The surface in question is a helix, the loop leading into it and a neighbouring stretch of strand and loop on an FCP1 homology domain-containing protein from a viral metagenome. The binder was a 77-residue minibinder. All structures and binding changes came from a computational model judging predicted interfaces, and none were measured.

Target sequence: MEAIVRSKHTGMTIYVDVDRTLCTFKHVNGRKTAIPNRDVIARVNKLYDDGNTIVIYTARGRTNGKGYKELTERQLEEWGVLYHSIDYDKPLWDLLIDDKVINVYHWMQGMELPDVNMETPNASQEL

Starting binder: GIEVEVTMYARDANGNTTRTAPEEYDVDSDEFEDAIERVKEAERNAEDVYVFLKPGEGLILAEDAEDLEEMARELRQ

This is the structural model for those sequences.
Amino acid sequence: MEAIVRSKHTGMTIYVDVDRTLCTFKHVNGRKTAIPNRDVIARVNKLYDDGNTIVIYTARGRTNGKGYKELTERQLEEWGVLYHSIDYDKPLWDLLIDDKVINVYHWMQGMELPDVNMETPNASQEL
Amino acid sequence: GIEVEVTMYARDANGNTTRTAPEEYDVDSDEFEDAIERVKEAERNAEDVYVFLKPGEGLILAEDAEDLEEMARELRQ
């Protein structure tokens, strides 16, 4: 088996959103209800099992009233998500432009995770 | 009617949160109405109260008794 696979996707700290990432939404009896995205959850759990630190990263602390922490923890438990901690301080933004990011729908469609351990070009290949 | 699992969280003035055991109710039952009344009583006595409902799949947060009554009405349709 290729050592490159092990070296690229282990030992990282990975932030994972909840809404529209680990779950989708549908209306149940007039209420917007989070439905787990089993494909994404399985992918995140594999990253956890591969030795990465998984931090759940959610703006729920900015948009919800009371009970959102308990809701989030219960949902993650029921959905079987493996994680190390939850960060509720995700800012509200409409769009993020960044180099260490993957759109979850592109990931589901086969896009590979970026190699975030490459901080500079490999100068030895040039020599 | 529809069966729902209900869990209530109540936070006291010291910040301690207690959680009731999950209980299942038929939304059309008198027992469910009694559960709603217990939430209203808890609201009067606790610093903060909120309720989780599970009508099959999905977990729904009612932030207060008024929200719970609205959800109950919707579930009974």

Each step made two edits to the working design, meaning the best binder so far. The starting design could not be placed on the target with confidence.

Step 1 tried Tyr9Phe and Tyr50Gln, and the predicted call was that binding went down. These edits removed a hydroxyl from the binder's first strand and an aromatic ring from its fourth. Neither version docked convincingly, so no contact could be blamed.

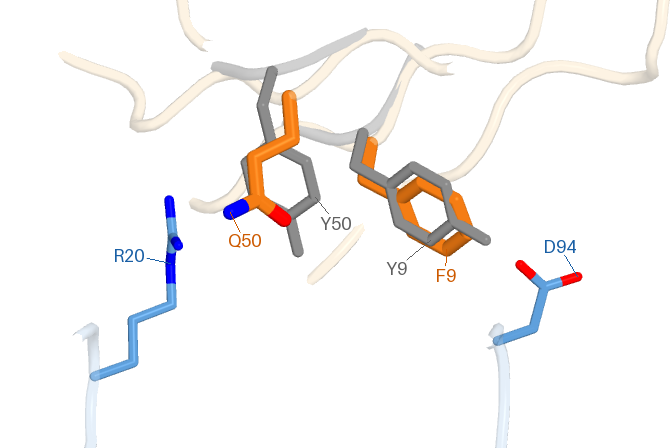
Tyr9Phe and Tyr50Gln with target Arg20 and Asp94, the old binder laid onto the new pose (old side chains gray, new ones orange, target residues blue). Throughout, dashed lines are the polar contacts of just the one model drawn; the text counts only contacts that most of the models share.

With Leu59Val and Met71Phe in step 2, the modelled association seemed to deteriorate. The fifth strand got a shorter side chain, and the second helix traded a flexible one for a rigid ring. The placement remained uncertain.

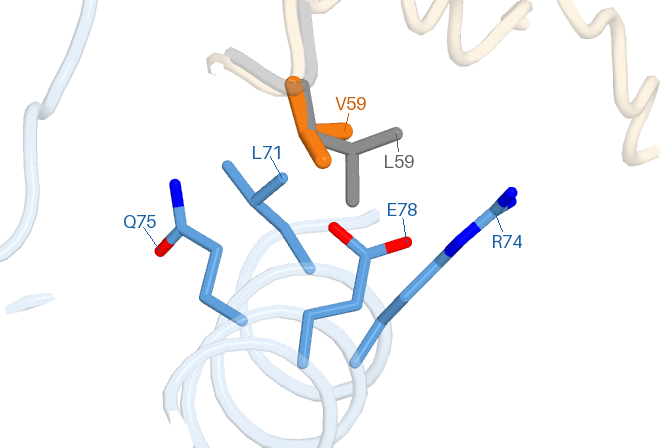
Leu59Val with target Leu71, Arg74, Gln75 and Glu78.

Step 3, Glu63Arg with Glu70Asp, gave a weaker predicted binder. It reversed a loop charge and shortened an acid in the second helix, again without a dependable pose.

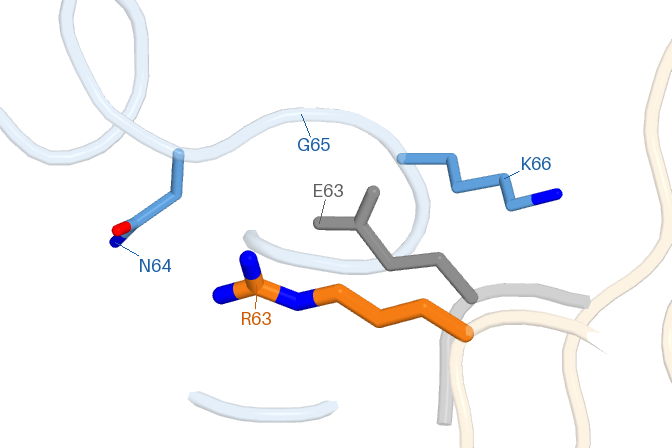
Glu63Arg with target Asn64, Gly65 and Lys66.

In step 4, Thr7Val and Glu70Asp rendered the binder less sticky in the model. Valine kept threonine's shape in the first strand but lacked its hydroxyl. There was still no reliable interface to interpret.

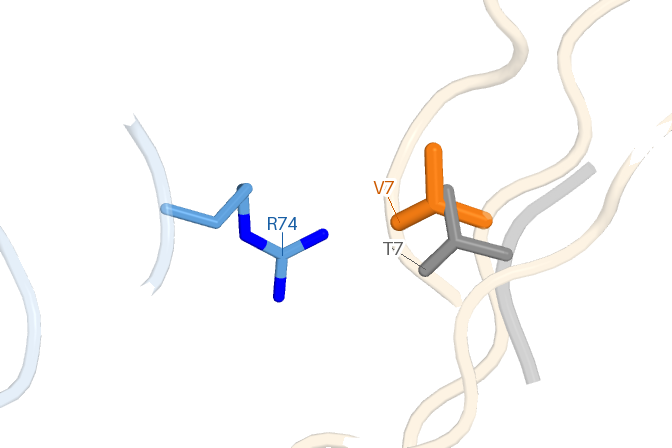
Thr7Val with target Arg74.

For Gly58Ser and Leu61Gln in step 5, predicted binding was down. Both added polar groups, in a loop and the fifth strand respectively, and the binder remained unsettled.

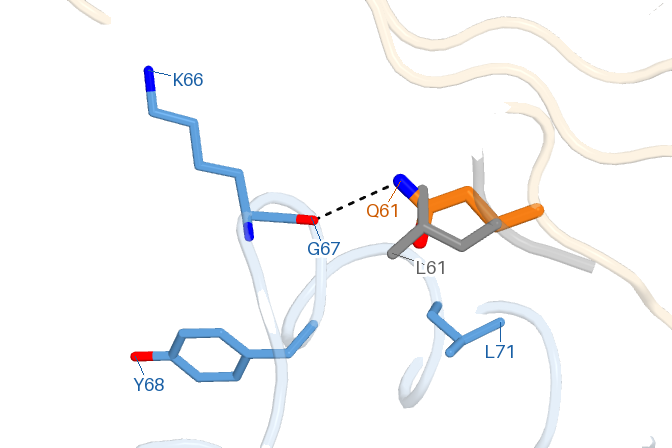
Leu61Gln with target Lys66, Gly67, Tyr68 and Leu71.

With Lys54Leu and Leu59Glu in step 6, the computed association appeared to worsen. The fourth strand lost a positive charge and the fifth gained a negative one, but no trustworthy pose emerged.

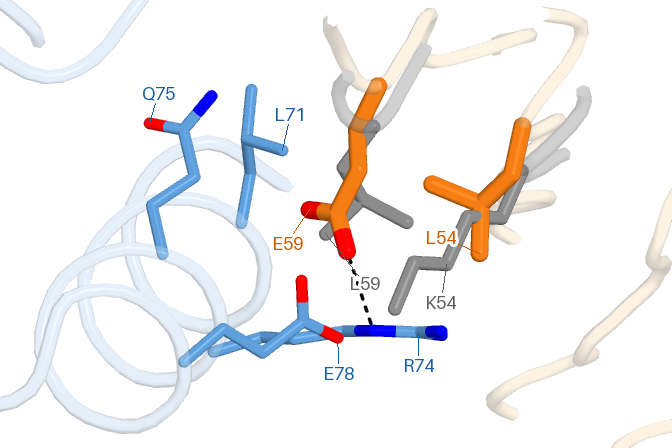
Lys54Leu and Leu59Glu with target Leu71, Arg74, Gln75 and Glu78.

Step 7, Tyr50Trp with Leu61Arg, was predicted to be a weaker binder. A larger ring and a long cation on those same two strands left the docking unresolved. The starting sequence was still the working design.

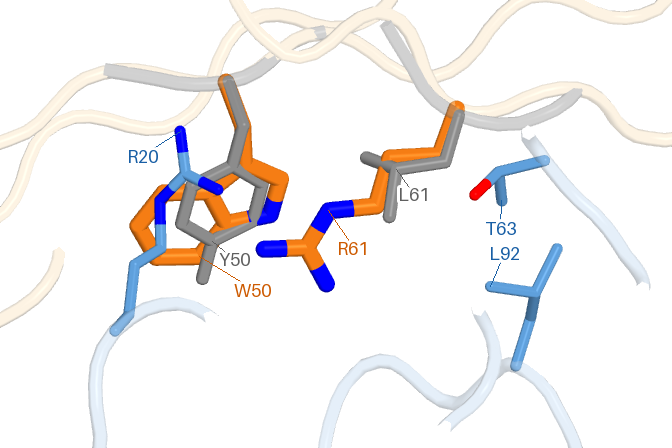
Tyr50Trp and Leu61Arg with target Arg20, Thr63 and Leu92, the old binder laid onto the new pose.

In step 8, Phe52Ile and Gly58Pro made the binder far stickier in the model, and a credible pose appeared. Ile52, on the fourth strand, lay against Glu70 and Leu71 of the target helix, while Pro58, in a loop, rested on target Thr33. Isoleucine favors strands and may have fitted the helix better than a ring, and proline may have stiffened the loop. Their shares could not be separated, and both entered the working design.

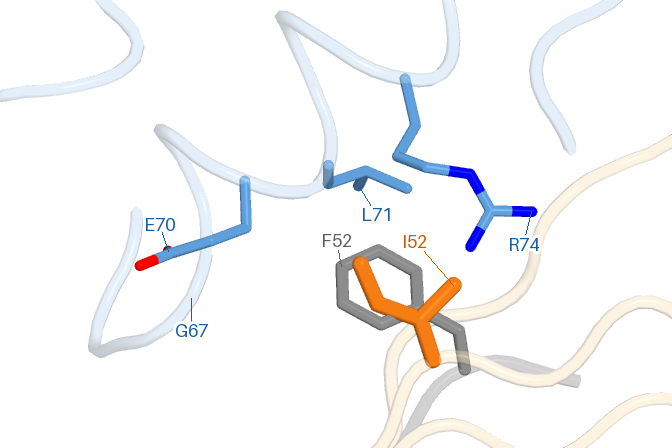
Phe52Ile with target Gly67, Glu70, Leu71 and Arg74.

The call for step 9, Asp67Glu with Glu74Ala, was that predicted binding stayed about flat. Both original acids in the binder's second helix had formed salt bridges with target Arg31, and neither replacement held a steady contact. Those bridges apparently added little, perhaps because exposed charges are already well solvated. The edits were not kept.

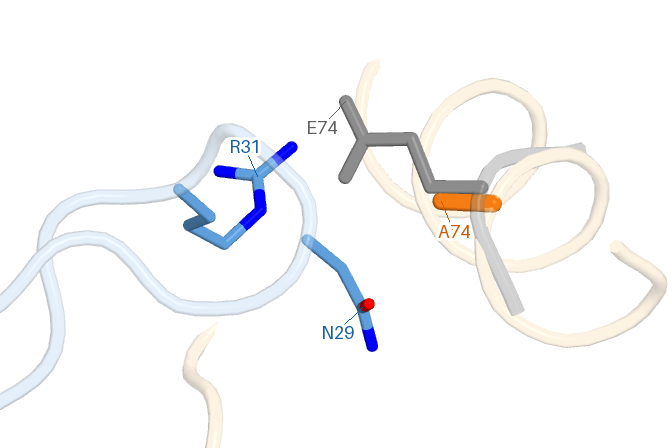
Glu74Ala with target Asn29 and Arg31.

With Leu59Gln and Glu70Trp in step 10, the modelled association deteriorated sharply. Binder Leu59 had nestled against target Leu71, Arg74, Gln75 and Glu78, whereas binder Glu70 only grazed target Arg31. The variant had no reliable pose. A polar amide probably suited that patch of leucine and side-chain stems poorly, though the bulky tryptophan could also have interfered.

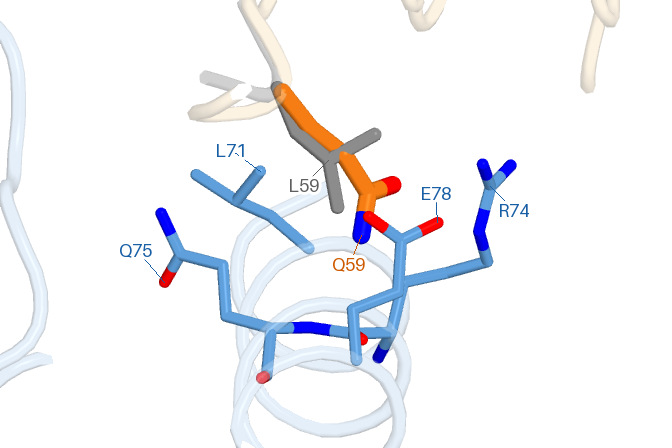
Leu59Gln with target Leu71, Arg74, Gln75 and Glu78, the variant laid onto the earlier design's pose.

Step 11, Thr17Ile with Glu47Pro, produced a stronger predicted binder. Position 17, on the second strand, just brushed target Glu70 before and after, and loop position 47 had no lasting contact either way. The contacts did not explain the gain, although a firmer backbone is one possibility. Both edits were carried forward.

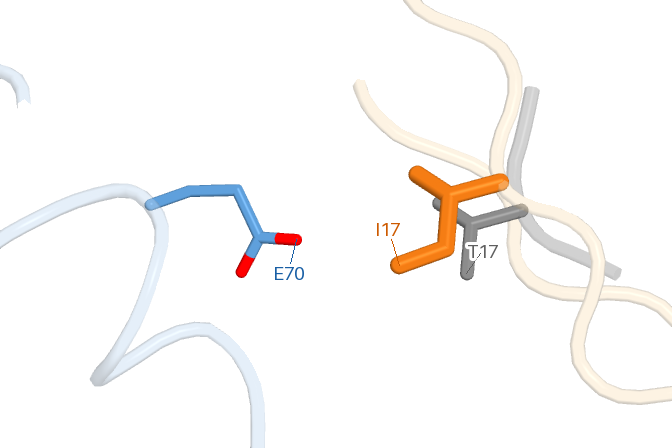
Thr17Ile with target Glu70.

In step 12, Glu63Asp and Glu74Thr left the binder much less sticky in the model. The shorter Asp63 kept a backbone hydrogen bond to target Lys66 but stopped packing against it. Thr74 gave up the bridge to target Arg31 and leaned on target Asn29.

Elsewhere, binder Thr7 and Ile52 gained contacts with target Arg74, and binder Val49 with target Lys66, while binder Leu61 came off target Leu71. Since losing the Arg31 bridge had been tolerated in step 9, the lost packing seemed the likelier cost.

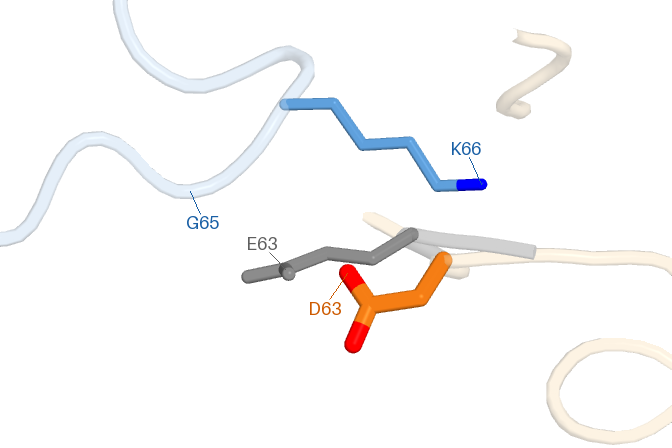
Glu63Asp with target Gly65 and Lys66.

For Arg11Gln and Asp67Asn in step 13, predicted binding was far down. Position 11, on the first strand, had no steady contact in either form. Position 67 lost only a glancing touch on target Arg31, and binder Ile52 gained packing on target Arg74. Each edit removed a charge, but the contacts did not account for so large a drop.

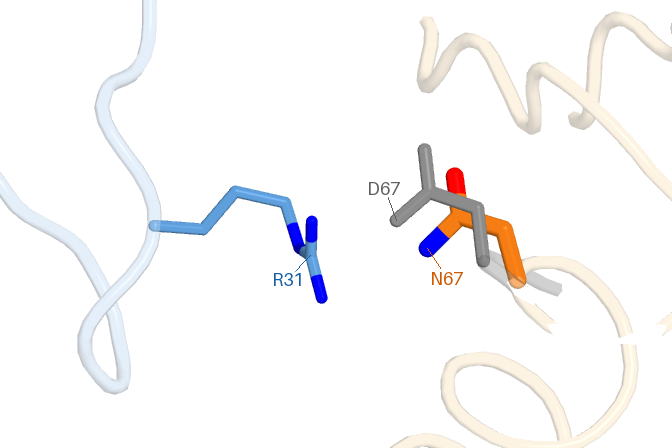
Asp67Asn with target Arg31.

With Tyr50His and Pro55Val in step 14, the computed association seemed to improve. Tyr50 had packed against target Lys66, Gly67 and Glu70 and hydrogen-bonded to that glutamate. His50 retained all of this except the Lys66 contact, while loop position 55 stayed without a steady partner.

Binder Arg11 gained a salt bridge to target Glu70, binder Ile17 settled against the same residue, and binder Leu75 reached target Asn29. In exchange, the binder lost Asp48's salt bridge and Glu63's backbone hydrogen bond to target Lys66, along with Lys54's packing on target Glu78. The smaller ring may have let neighbours gather around target Glu70, but the edits were not tested apart. Both joined the working design.

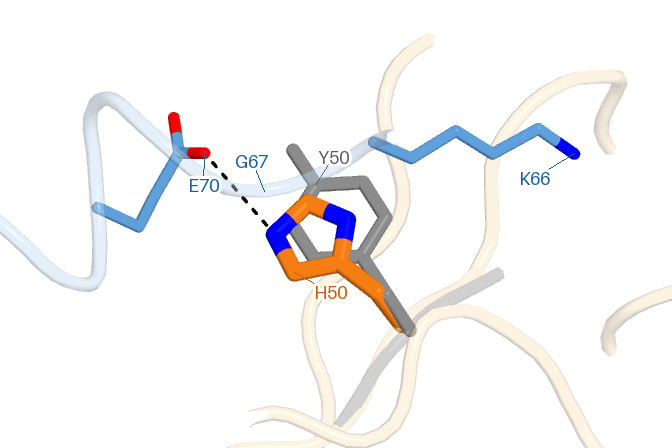
Tyr50His with target Lys66, Gly67 and Glu70.

Step 15, Glu63Arg with Glu74Phe, was a far weaker binder by prediction. Binder Glu63 had rested on target Gly65, and binder Glu74 had both packed and paired with target Arg31. Afterwards the placement was uncertain. Arginine near target Lys66 may have been repelled, or phenylalanine may have crowded a spot where alanine was tolerated.

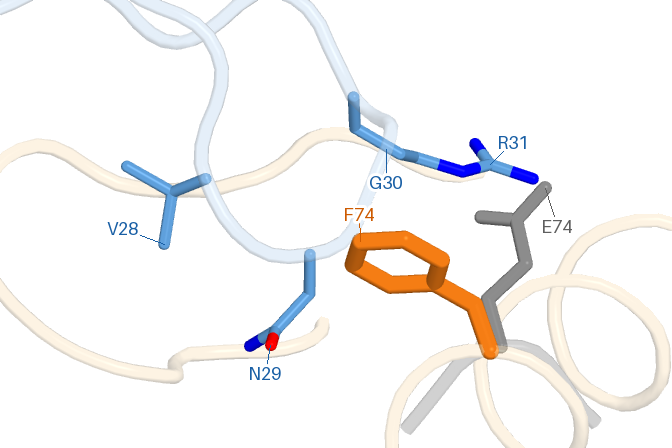
Glu74Phe with target Val28, Asn29, Gly30 and Arg31, the variant laid onto the earlier design's pose.

In step 16, Glu5Arg and Leu75Phe rendered the binder much less sticky in the model. Glu5, on the first strand, had formed a salt bridge with target Arg74, and Leu75, on the second helix, had lain against target Asn29. No dependable pose survived, plausibly because like charges now faced each other or the ring was too bulky.

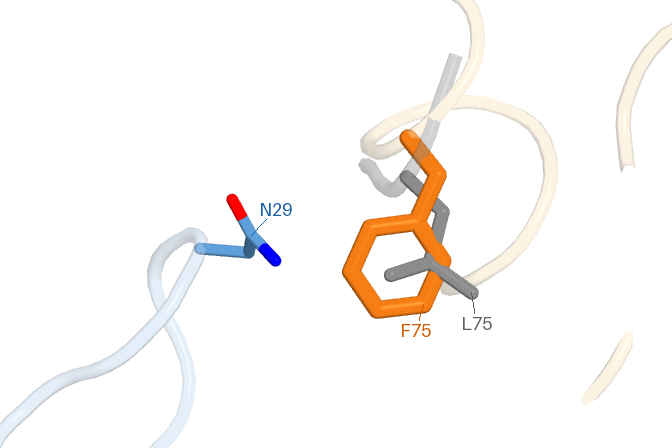
Leu75Phe with target Asn29, the variant laid onto the earlier design's pose.

The call for Ile52Phe and Leu61Phe in step 17 was a steep fall in predicted binding. Binder Ile52 had covered target Glu70, Leu71 and Arg74, and binder Leu61 had covered target Gly67 and Leu71. With two rings there, the model could no longer place the binder. This echoed the unsettled designs that carried Phe52 earlier, though Phe61 may have shared the blame.

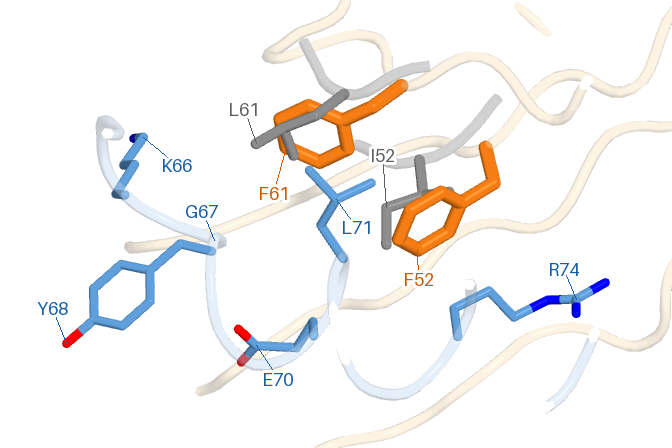
Ile52Phe and Leu61Phe with target Lys66, Gly67, Tyr68, Glu70, Leu71 and Arg74.

The best design overall came from step 14 and carried Thr17Ile, Glu47Pro, Tyr50His, Phe52Ile, Pro55Val and Gly58Pro. It had a confident modelled interface and was predicted to bind far better than the start.

Final binder: GIEVEVTMYARDANGNITRTAPEEYDVDSDEFEDAIERVKEAERNAPDVHVILKVGEPLILAEDAEDLEEMARELRQ

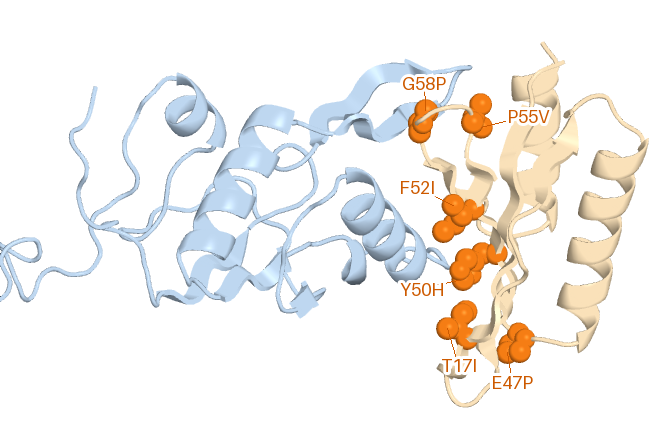
The whole final complex, with the target pale blue, the binder pale orange and side chains that differ from the start as orange spheres.

Because edits came in pairs, the lessons for single positions are inferences. The predictions favored aliphatic side chains at binder positions 52, 59 and 61, covering the target helix around Leu71, with Pro58 against target Thr33. Around that core they favored His50 as a compact hydrogen-bonding ring, Arg11 as a counter-charge, and Tyr9 and Ile17 as packing partners, all meeting target Glu70. Binder Glu5 and Lys54 complemented target Arg74 and Glu78.

At the edges, the preferred design set Pro47, Asp48 and a full-length Glu63 along target Gly65 and Lys66, and Leu75 against target Asn29. Binder Ile60, Asp67, Met71 and Glu74 surrounded target Arg31, although the salt bridges there looked dispensable. The predictions argued against aromatic bulk at binder 52, 61, 74 and 75, polar replacements for Leu59, and positive charge at binder 5 or 63.